# Side-chain changes in a minibinder against Q5JF28

The target was the protein with UniProt accession Q5JF28.

Target sequence: MERERLIKTVEAILRGAGYRVARLDLKGSCFDLVASRLFLLLFIKATVNIDTITEEQAEDLKRLAKFFKASPLIVGLRSKSGELEEGVVYERFGIYALRPETLYDALLNNELPAVFAERGGLYVRINGELLRELREKHGYSVNELAQLLGVSRKSLLNYERGEQAVSLDVAIQLEEIFDEALAEPIDILRAKVEADLNVKPETPLEREVFERLKKLGLGLVKVKKAPFNAISTEDDIRLLTGIDERKTRSTIKRAEMVAEVGRIVNSGGVFILEKTKAEVVSEVPLIPKESLEEVKDADELIELIDKLKKEIKEKLFS

Starting binder sequence: SPEEIEELERKANELTREIYKLLEEAERLGNPELIEKVAVLIFRAMFLMFKVEYLAGEKGDPEKLEELLREAEKLIEEARKRLEEIKKRLEK

Modelled complex:
């Protein structure tokens, strides 16, 4: 209930900022929302307690973000240590985590956060070159300013070189002394993350299907915590690719989610099943794995997908 | 008192329902420039209700809960008034 309200609030913030949004209803998914606006793409995991995200979820969120050149975000209300502070950026598994108020300010008020939490307290990165210029303009030696701030000479030199963040208290003192904005914002909308894109198939069926897709010239990025099993890609082709033994209610729900996500990330979708007749669910084809033997390359696979979608549309006039 | 806490919880549920109703109404208007000021009030009320939920879960001070609810109620009432003004302007 609290989580549902959080997701709805995040969705409303995104839509209010002009983003196109797809919301997932999949337990254990690595993301709950994907949103796009112009060249910006966000994958968001919304969780009340940010410490409940698992390592597997976080790694898959980073894999999706890296592949799609998107910014991954965790949006929450508290940690195991208590309530999250507004305007403060936290980090879990290399992913920024923040309150919905902080997201609101970034998107609707054009106010990116500058304060981040780390072991030992709250910190700010500052413009070190500007700090040096201001110190010299005001006639302070390095020692004099360091003494005034209550920091070591070495720390002050590191601040001016951009090698060390300052405590929030020091950042406030600097603003008071120089009457200038020194804080460097954290670009939560274009965060870059590192991810290992080499994940092994989870089942013999997945391994078989991946091998067949590779023979067609498609690269694969496997994920574990999404409505699809992998992203199949070559050049401009991108397919959110699901794999199941047979069509179940879960398969149908995942195909519906794949269609929604695909609209946002400008990608097609397909489910490859061990046992099925070719059909289409929500514009996502469900095809038997044998269909992969009937095409010679990725282009022919796309043609098959497009043909199936056209044929089903012609049958199901509304 | 336990009666005071129950009344504050009923008020919080009422305000939460009203906030989402107002958001839905604002979204139906489909003109972000006209509703921008109303949206600010709605979002501020939403954020206050997350704080109320947290404080209530921590068995917090009833006086502080009442203060936050009173602030949220003021924001909701102002949002409602502005949304009605926008609706009247659009009917012309």
């Amino acid at each position: 209930m609290e989580r549902e309200r959080l997701i709805k609030t995040v969705e409303a913030i995104l839509r209010g900022a002009g983003y196109r949004v797809a919301r997932l209803d999949l337990k254990g998914s690595c993301f709950d929302l994907v949103a796009s606006r112009l060249f910006l793409l966000l994958f968001i995991k919304a969780t009340v307690n940010i410490d409940t995200i698992t390592e597997e979820q976080a790694e898959d969120l980073k894999r999706l973000a890296k592949f799609f050149k998107a910014s991954p975000l965790i949006v929450g209300l508290r940690s195991k240590s208590g309530e999250l502070e507004e305007g403060v950026v936290y980090e879990r598994f290399g992913i920024y985590a923040l309150r919905p108020e902080t997201l609101y300010d970034a998107l609707l008020n054009n106010e990116l956060p500058a304060v981040f939490a780390e072991r030992g307290g709250l910190y700010v990165r500052i413009n070190g070159e500007l700090l040096r210029e201001l110190r010299e303009k005001h006639g302070y030696s390095v020692n004099e300013l360091a003494q005034l701030l209550g920091v070591s000479r070495k720390s002050l030199l590191n601040y001016e070189r951009g090698e060390q963040a300052v405590s929030l208290d020091v950042a406030i003192q600097l603003e008071e002394i120089f009457d200038e904005a020194l804080a460097e914002p954290i670009d939560i909308l274009r965060a870059k993350v590192e991810a290992d894109l080499n994940v092994k198939p989870e089942t013999p069926l997945e391994r078989e299907v991946f091998e067949r897709l590779k023979k067609l010239g498609l690269g694969l990025v496997k994920v574990k915590k999404a409505p699809f099993n992998a992203i199949s890609t070559e050049d401009d082709i991108r397919l959110l690719t699901g794999i199941d033994e047979r069509k179940t209610r879960s398969t149908i729900k995942r195909a519906e989610m794949v269609a929604e996500v695909g609209r946002i990330v400008n990608s097609g979708g397909v489910f490859i099943l061990e046992k099925t007749k070719a059909e289409v669910v929500s514009e996502v084809p469900l095809i038997p794995k044998e269909s992969l033997e009937e095409v010679k390359d990725a282009d022919e696979l796309i043609e098959l997908i497009d043909k199936l979608k056209k044929e089903i549309k012609e049958k199901l006039f509304s | 008192s336990p009666e005071e806490i129950e009344e504050l919880e009923r008020k919080a549920n009422e305000l939460t329902r009203e906030i989402y109703k107002l958001l839905e109404e604002a979204e139906r208007l489909g003109n972000p420039e006209l509703i921008e000021k109303v949206a600010v009030l709605i979002f501020r009320a939403m954020f206050l209700m997350f704080k109320v939920e947290y404080l209530a879960g921590e068995k917090g001070d009833p006086e502080k809960l009442e203060e936050l609810l009173r602030e949220a109620e003021k924001l909701i009432e102002e949002a409602r008034k502005r949304l009605e003004e926008i609706k009247k302007r659009l009917e012309k």

All structures and effects on binding described here were predicted by computation, and none was measured.

## Across the two binder helices

The first variant combined p.Glu27Trp in helix 1 with p.Phe50Tyr in helix 2 and was predicted to bind more weakly than the starting binder. Glu27 had only grazed target Ala12, whereas Trp27 lay against target Glu11 and Arg15. Phe50 had nestled among target Arg5, Leu6, Thr9 and Leu77; Tyr50 hydrogen-bonded to Thr9 but lost Arg5 and Leu6. Either change could have been responsible, and the starting binder remained the working design.

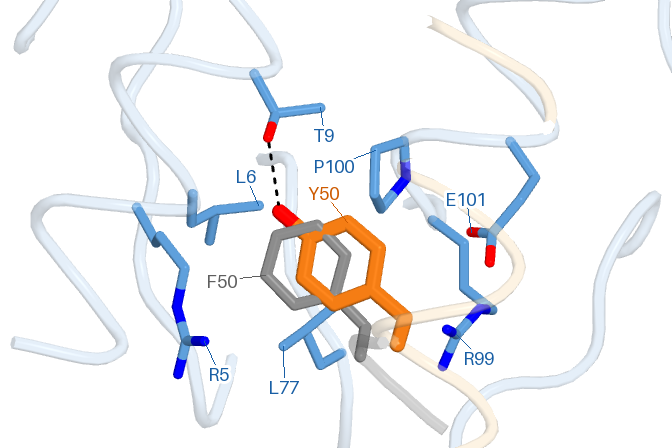
The p.Phe50Tyr change, with the old side chain in gray, the new one in orange and target residues, including Arg5, Leu6, Thr9 and Leu77, in blue. Only one of the repeated predictions is pictured each time, with dashes for its possible hydrogen bonds; the text follows the consensus of the predictions, so the two can differ.

Next on helix 2, p.Lys51Ile was computed to be strongly unfavorable and was dropped. Lys51 had formed a salt bridge with target Glu86, which an uncharged isoleucine cannot do. That loss may have mattered, but the variant could not be placed reliably on the target.

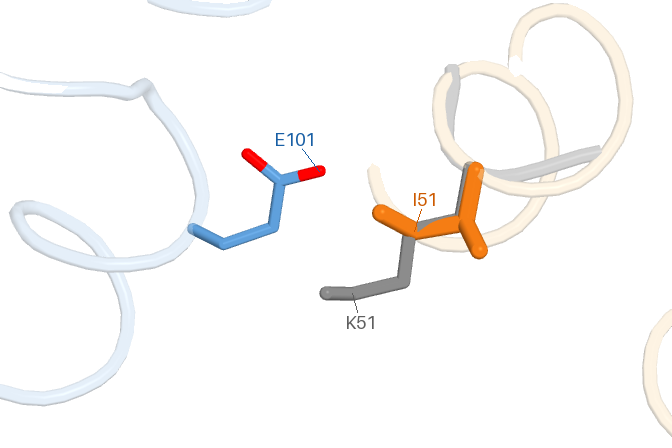
The p.Lys51Ile change near target Glu101, with the old binder superimposed on the new pose.

The p.Phe47Met variant was predicted to bind far more weakly and was set aside. Phe47 had rested against target Ile13, Pro100, Glu101 and Tyr104. The new binding geometry was uncertain, but a slender, flexible methionine plausibly filled this site less well than a broad ring.

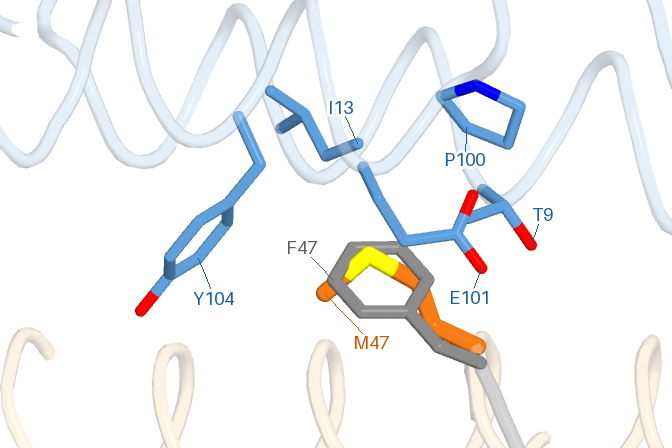
The p.Phe47Met change among target Thr9, Ile13, Pro100, Glu101 and Tyr104.

On helix 1, p.Arg17Glu and p.Glu27Tyr together gave a variant predicted to bind far more tightly, and it became the working design. Neither residue at position 17 made a consistent target contact. Tyr27 went well beyond the glutamate's glancing touch, hydrogen-bonding to the backbone of target Ala12 and Gly16 and lying against Arg15 and Gly16. These contacts suggested a role for tyrosine, which offers both a flat surface and a hydroxyl, although the charge reversal at 17 may also have contributed.

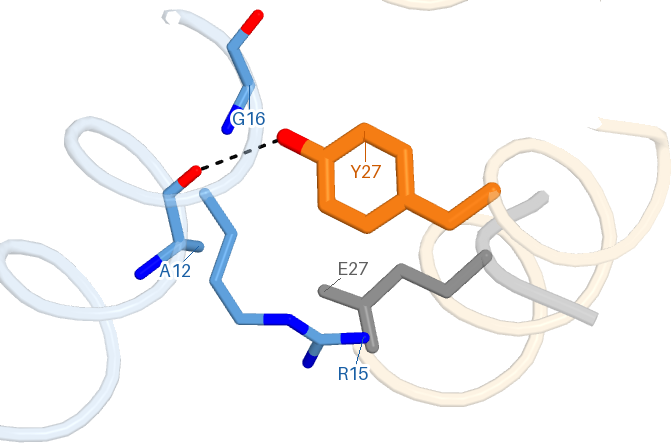
The p.Glu27Tyr change beside target Ala12, Arg15 and Gly16.

## Around target Glu2 and Arg5

The change p.Thr16Val was predicted to be neutral and was not kept. Valine has nearly the shape of threonine, with a methyl in place of the hydroxyl, and both leaned on target Arg5, so the hydroxyl seemed to add little. Elsewhere, binder Lys51 gained a salt bridge to target Glu86, and binder Phe43 lost contact with target Leu108.

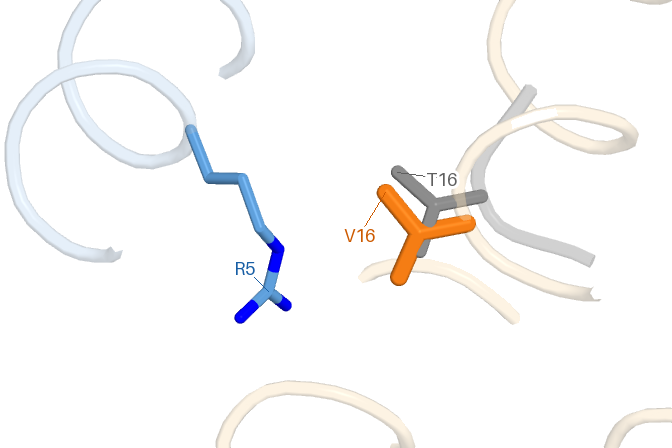
The p.Thr16Val change next to target Arg5.

Reversing a charge on helix 2 with p.Glu53Arg was predicted to be highly deleterious, so Glu53 stayed. The glutamate had formed a salt bridge with target Arg5 while sitting against the like-charged target Glu2. An arginine might have been repelled by Arg5, but no dependable arrangement of the complex emerged to support that idea.

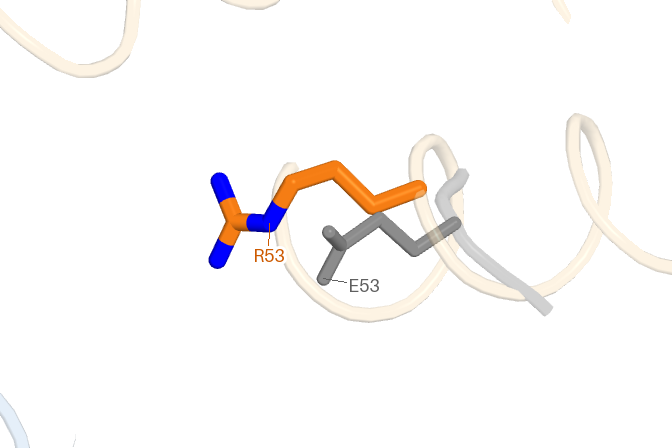
The p.Glu53Arg change, with the old binder superimposed on the new pose and no target residue near enough to be drawn.

With p.Thr16Ala, the binder was predicted to bind slightly more tightly, and the change was carried forward. Alanine touched target Arg5 just as threonine had, so the contacts did not explain the gain. One possibility is that alanine suits a helix better than the β-branched threonine or valine.

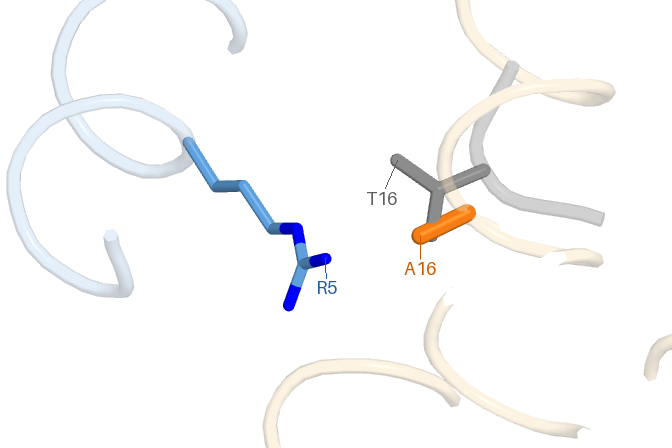
The p.Thr16Ala change next to target Arg5.

Pairing p.Glu53Val with p.Gly57Thr left predicted binding about the same, and neither was retained. Val53 still touched target Glu2, shedding both the repulsion from that residue and the salt bridge to target Arg5, effects that may have offset each other. Position 57 had no lasting target contact before or after. Elsewhere, binder Leu23 met target Ala12, and binder Lys51 paired with target Glu101 while nearing the like-charged Arg99.

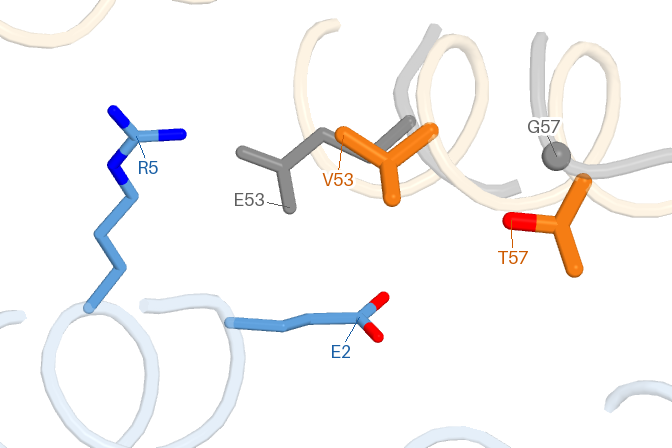
The p.Glu53Val and p.Gly57Thr changes with target Glu2 and Arg5.

## Along binder helix 2

A variant carrying p.Phe47Val and p.Gly57Thr was computed to be strongly unfavorable and was discarded. Its position on the target was too uncertain to assign contacts. Because Thr57 had also appeared in a neutral variant, the likelier cause was Val47, presumably too short to span target Ile13, Pro100 and Tyr104 as phenylalanine had.

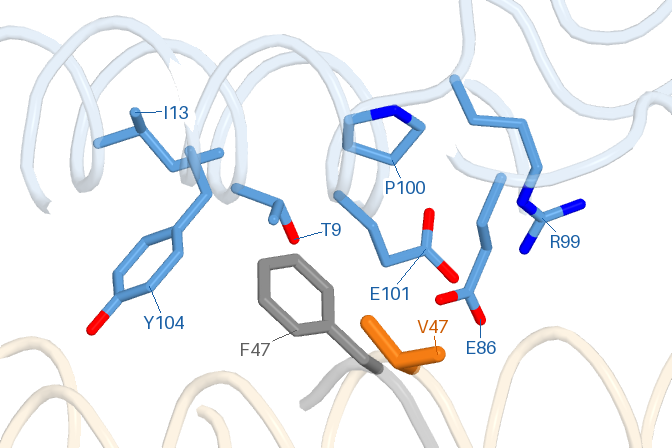
The p.Phe47Val change among target residues including Ile13, Pro100, Glu101 and Tyr104.

Together, p.Met49Tyr and p.Gly57Ser were predicted to be beneficial, and both entered the working design. Neither old residue had engaged the target consistently. Tyr49 now lay against target Arg5 and hydrogen-bonded to it, while Ser57 just brushed target Arg78. Among other shifts, binder Glu53 lost its salt bridge to Arg5, and binder Phe50 exchanged target Pro100 for Glu2. Tyrosine's ring and hydroxyl both complement arginine, making it the more plausible contributor, though it was never tested alone.

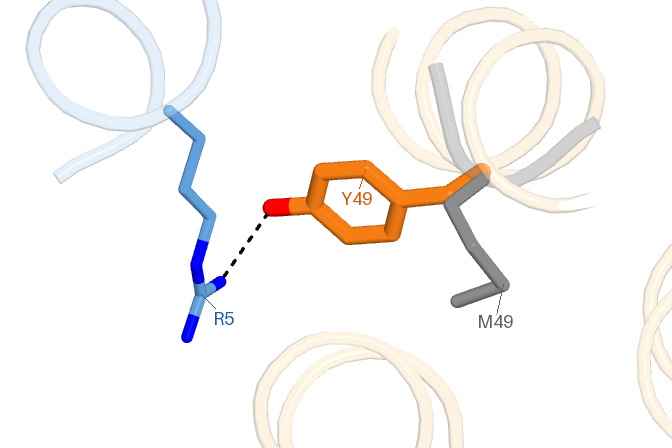
The p.Met49Tyr change beside target Arg5.

## Facing target Arg5, Lys8 and Thr9

The combination of p.Glu17Gln and p.Tyr20Asp on helix 1 was predicted to be deleterious and was not adopted. Position 17 only skimmed target Arg5 in either form. Tyr20 had covered target Arg5 and Lys8, with hydrogen bonds to the Arg5 backbone and to Thr9; Asp20 offered only a salt bridge to Arg5. Arginine and lysine have long nonpolar stems, and covering them may have been worth more than pairing a charge.

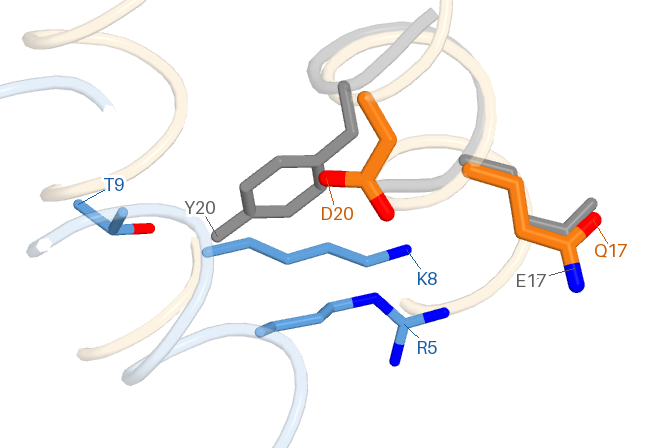
The p.Tyr20Asp and p.Glu17Gln changes with target Arg5, Lys8 and Thr9.

A variant with p.Tyr20Phe and p.Val40Arg was predicted to bind slightly more tightly and became the working design. Phe20 gave up the tyrosine's hydrogen bonds but stayed against target Arg5 and Lys8, suggesting that the ring was the useful part. On helix 2, Arg40 made only marginal contact with target Tyr104, as valine had, while on helix 1 Leu23 lost target Ala12. These contacts did not account for the small gain.

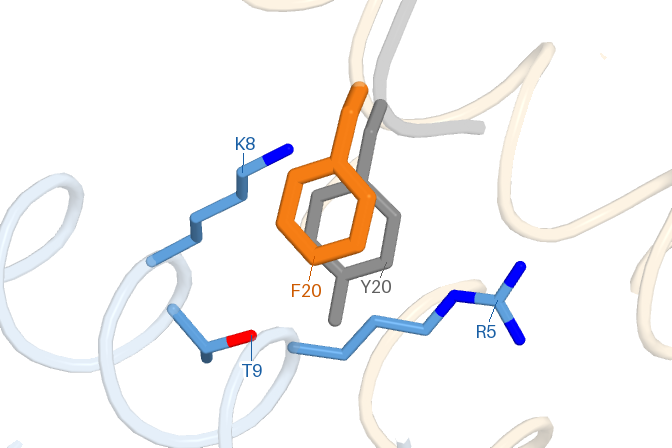
The p.Tyr20Phe change beside target Arg5, Lys8 and Thr9.

## The sites around binder positions 50 and 51

The single change p.Phe50Asp was computed to be highly unfavorable and was rejected. Phe50 had contacted target Glu2, Arg5, Leu6, Thr9 and Leu77, whereas Asp50 made only a salt bridge to Arg5. Binder Asn13, Ala16 and Glu17 also lost their interactions with that arginine. A small, charged side chain was probably a poor partner for the target's two leucines.

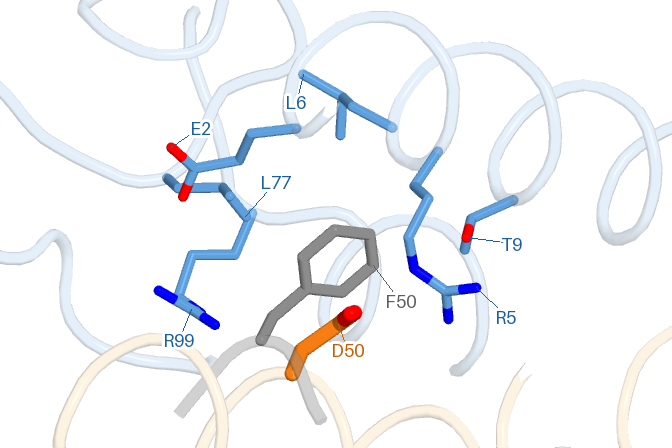
The p.Phe50Asp change among target residues including Glu2, Arg5, Leu6, Thr9 and Leu77.

With p.Asn13Trp and p.Lys51Asp, the binder was predicted to bind more weakly, leaving the working design unchanged. Asn13 on helix 1 had hydrogen-bonded to target Arg5; Trp13 lay against target Met1 and Arg5, with a backbone hydrogen bond to the latter. Lys51 had formed salt bridges with target Glu86 and Glu101, whereas Asp51 paired with target Arg99 but faced the negative charges of Glu83, Glu86 and Glu101. Repulsion was a plausible cost, although the changes were not separated and binder Phe50 also lost target Glu2 and Arg5.

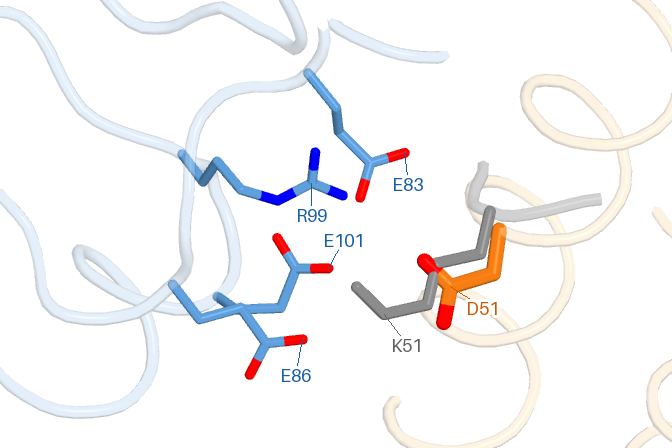
The p.Lys51Asp change near target Glu83, Glu86, Arg99 and Glu101.

On its own, p.Phe50Tyr was predicted to be slightly deleterious and was not kept. Tyr50 hydrogen-bonded to target Thr9 and the Arg5 backbone and still touched Thr9 and Leu77, but it no longer rested against Glu2, Arg5 or Leu6. Other contacts shifted both ways: for example, binder Arg40 gained a hydrogen bond to target Tyr104, while binder Phe47 lost target Ile13. Accommodating the hydroxyl apparently cost a little more than its hydrogen bonds returned.

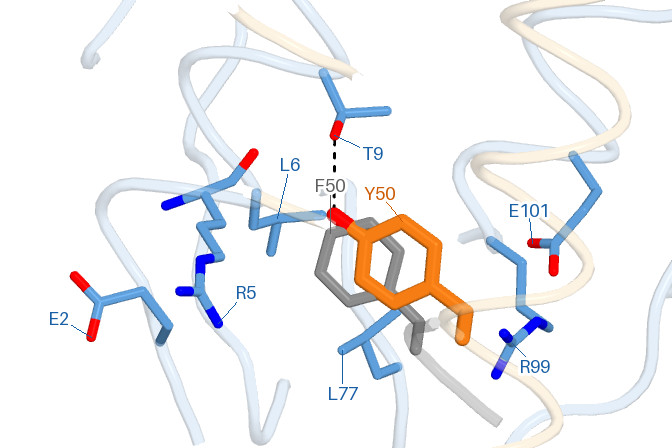
The p.Phe50Tyr change among target residues including Glu2, Arg5, Leu6, Thr9 and Leu77.

## The whole interface

The best design carried p.Thr16Ala, p.Arg17Glu, p.Tyr20Phe, p.Glu27Tyr, p.Val40Arg, p.Met49Tyr and p.Gly57Ser. It was predicted to bind far more tightly than the starting binder, and its interface was modelled with confidence.

Final binder sequence: SPEEIEELERKANELAEEIFKLLEEAYRLGNPELIEKVARLIFRAMFLYFKVEYLASEKGDPEKLEELLREAEKLIEEARKRLEEIKKRLEK

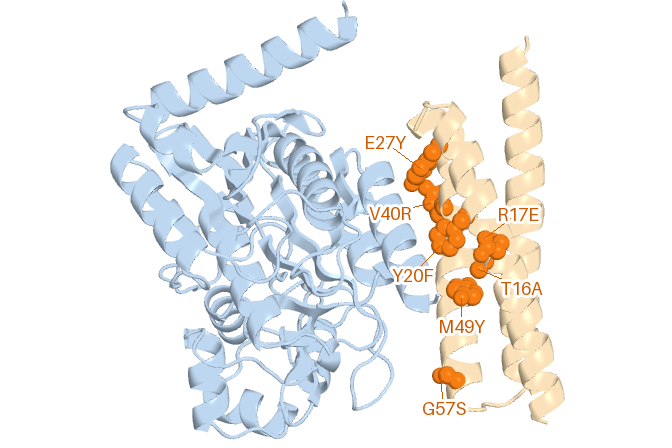
The final complex, with the target in pale blue, the binder in pale orange and the side chains that differ from the start as orange spheres.

The predictions favored an aromatic core on binder helix 2, with Phe47 against target Ile13, Pro100 and Tyr104, and Phe50 against target Leu6, Thr9 and Leu77. Beside it, they favored a positive Lys51 facing target Glu86 and Glu101. Binder Phe43, Met46 and Tyr54 extended this surface but were never varied.

Around target Arg5, the preferred binder had a small Ala16 and rings at positions 20 and 49, with Asn13 and Glu17 as polar partners, while its Tyr27 reached the backbone of target Ala12. The evidence for positions 13, 17, 20, 27 and 49 came only from paired changes. The predictions argued against smaller aliphatic residues at binder position 47, added polarity at 50, loss of the positive charge at 51, arginine at 53 and probably aspartate at 20. Where an aromatic ring was traded for a salt bridge to target Arg5, they favored the design that kept the ring.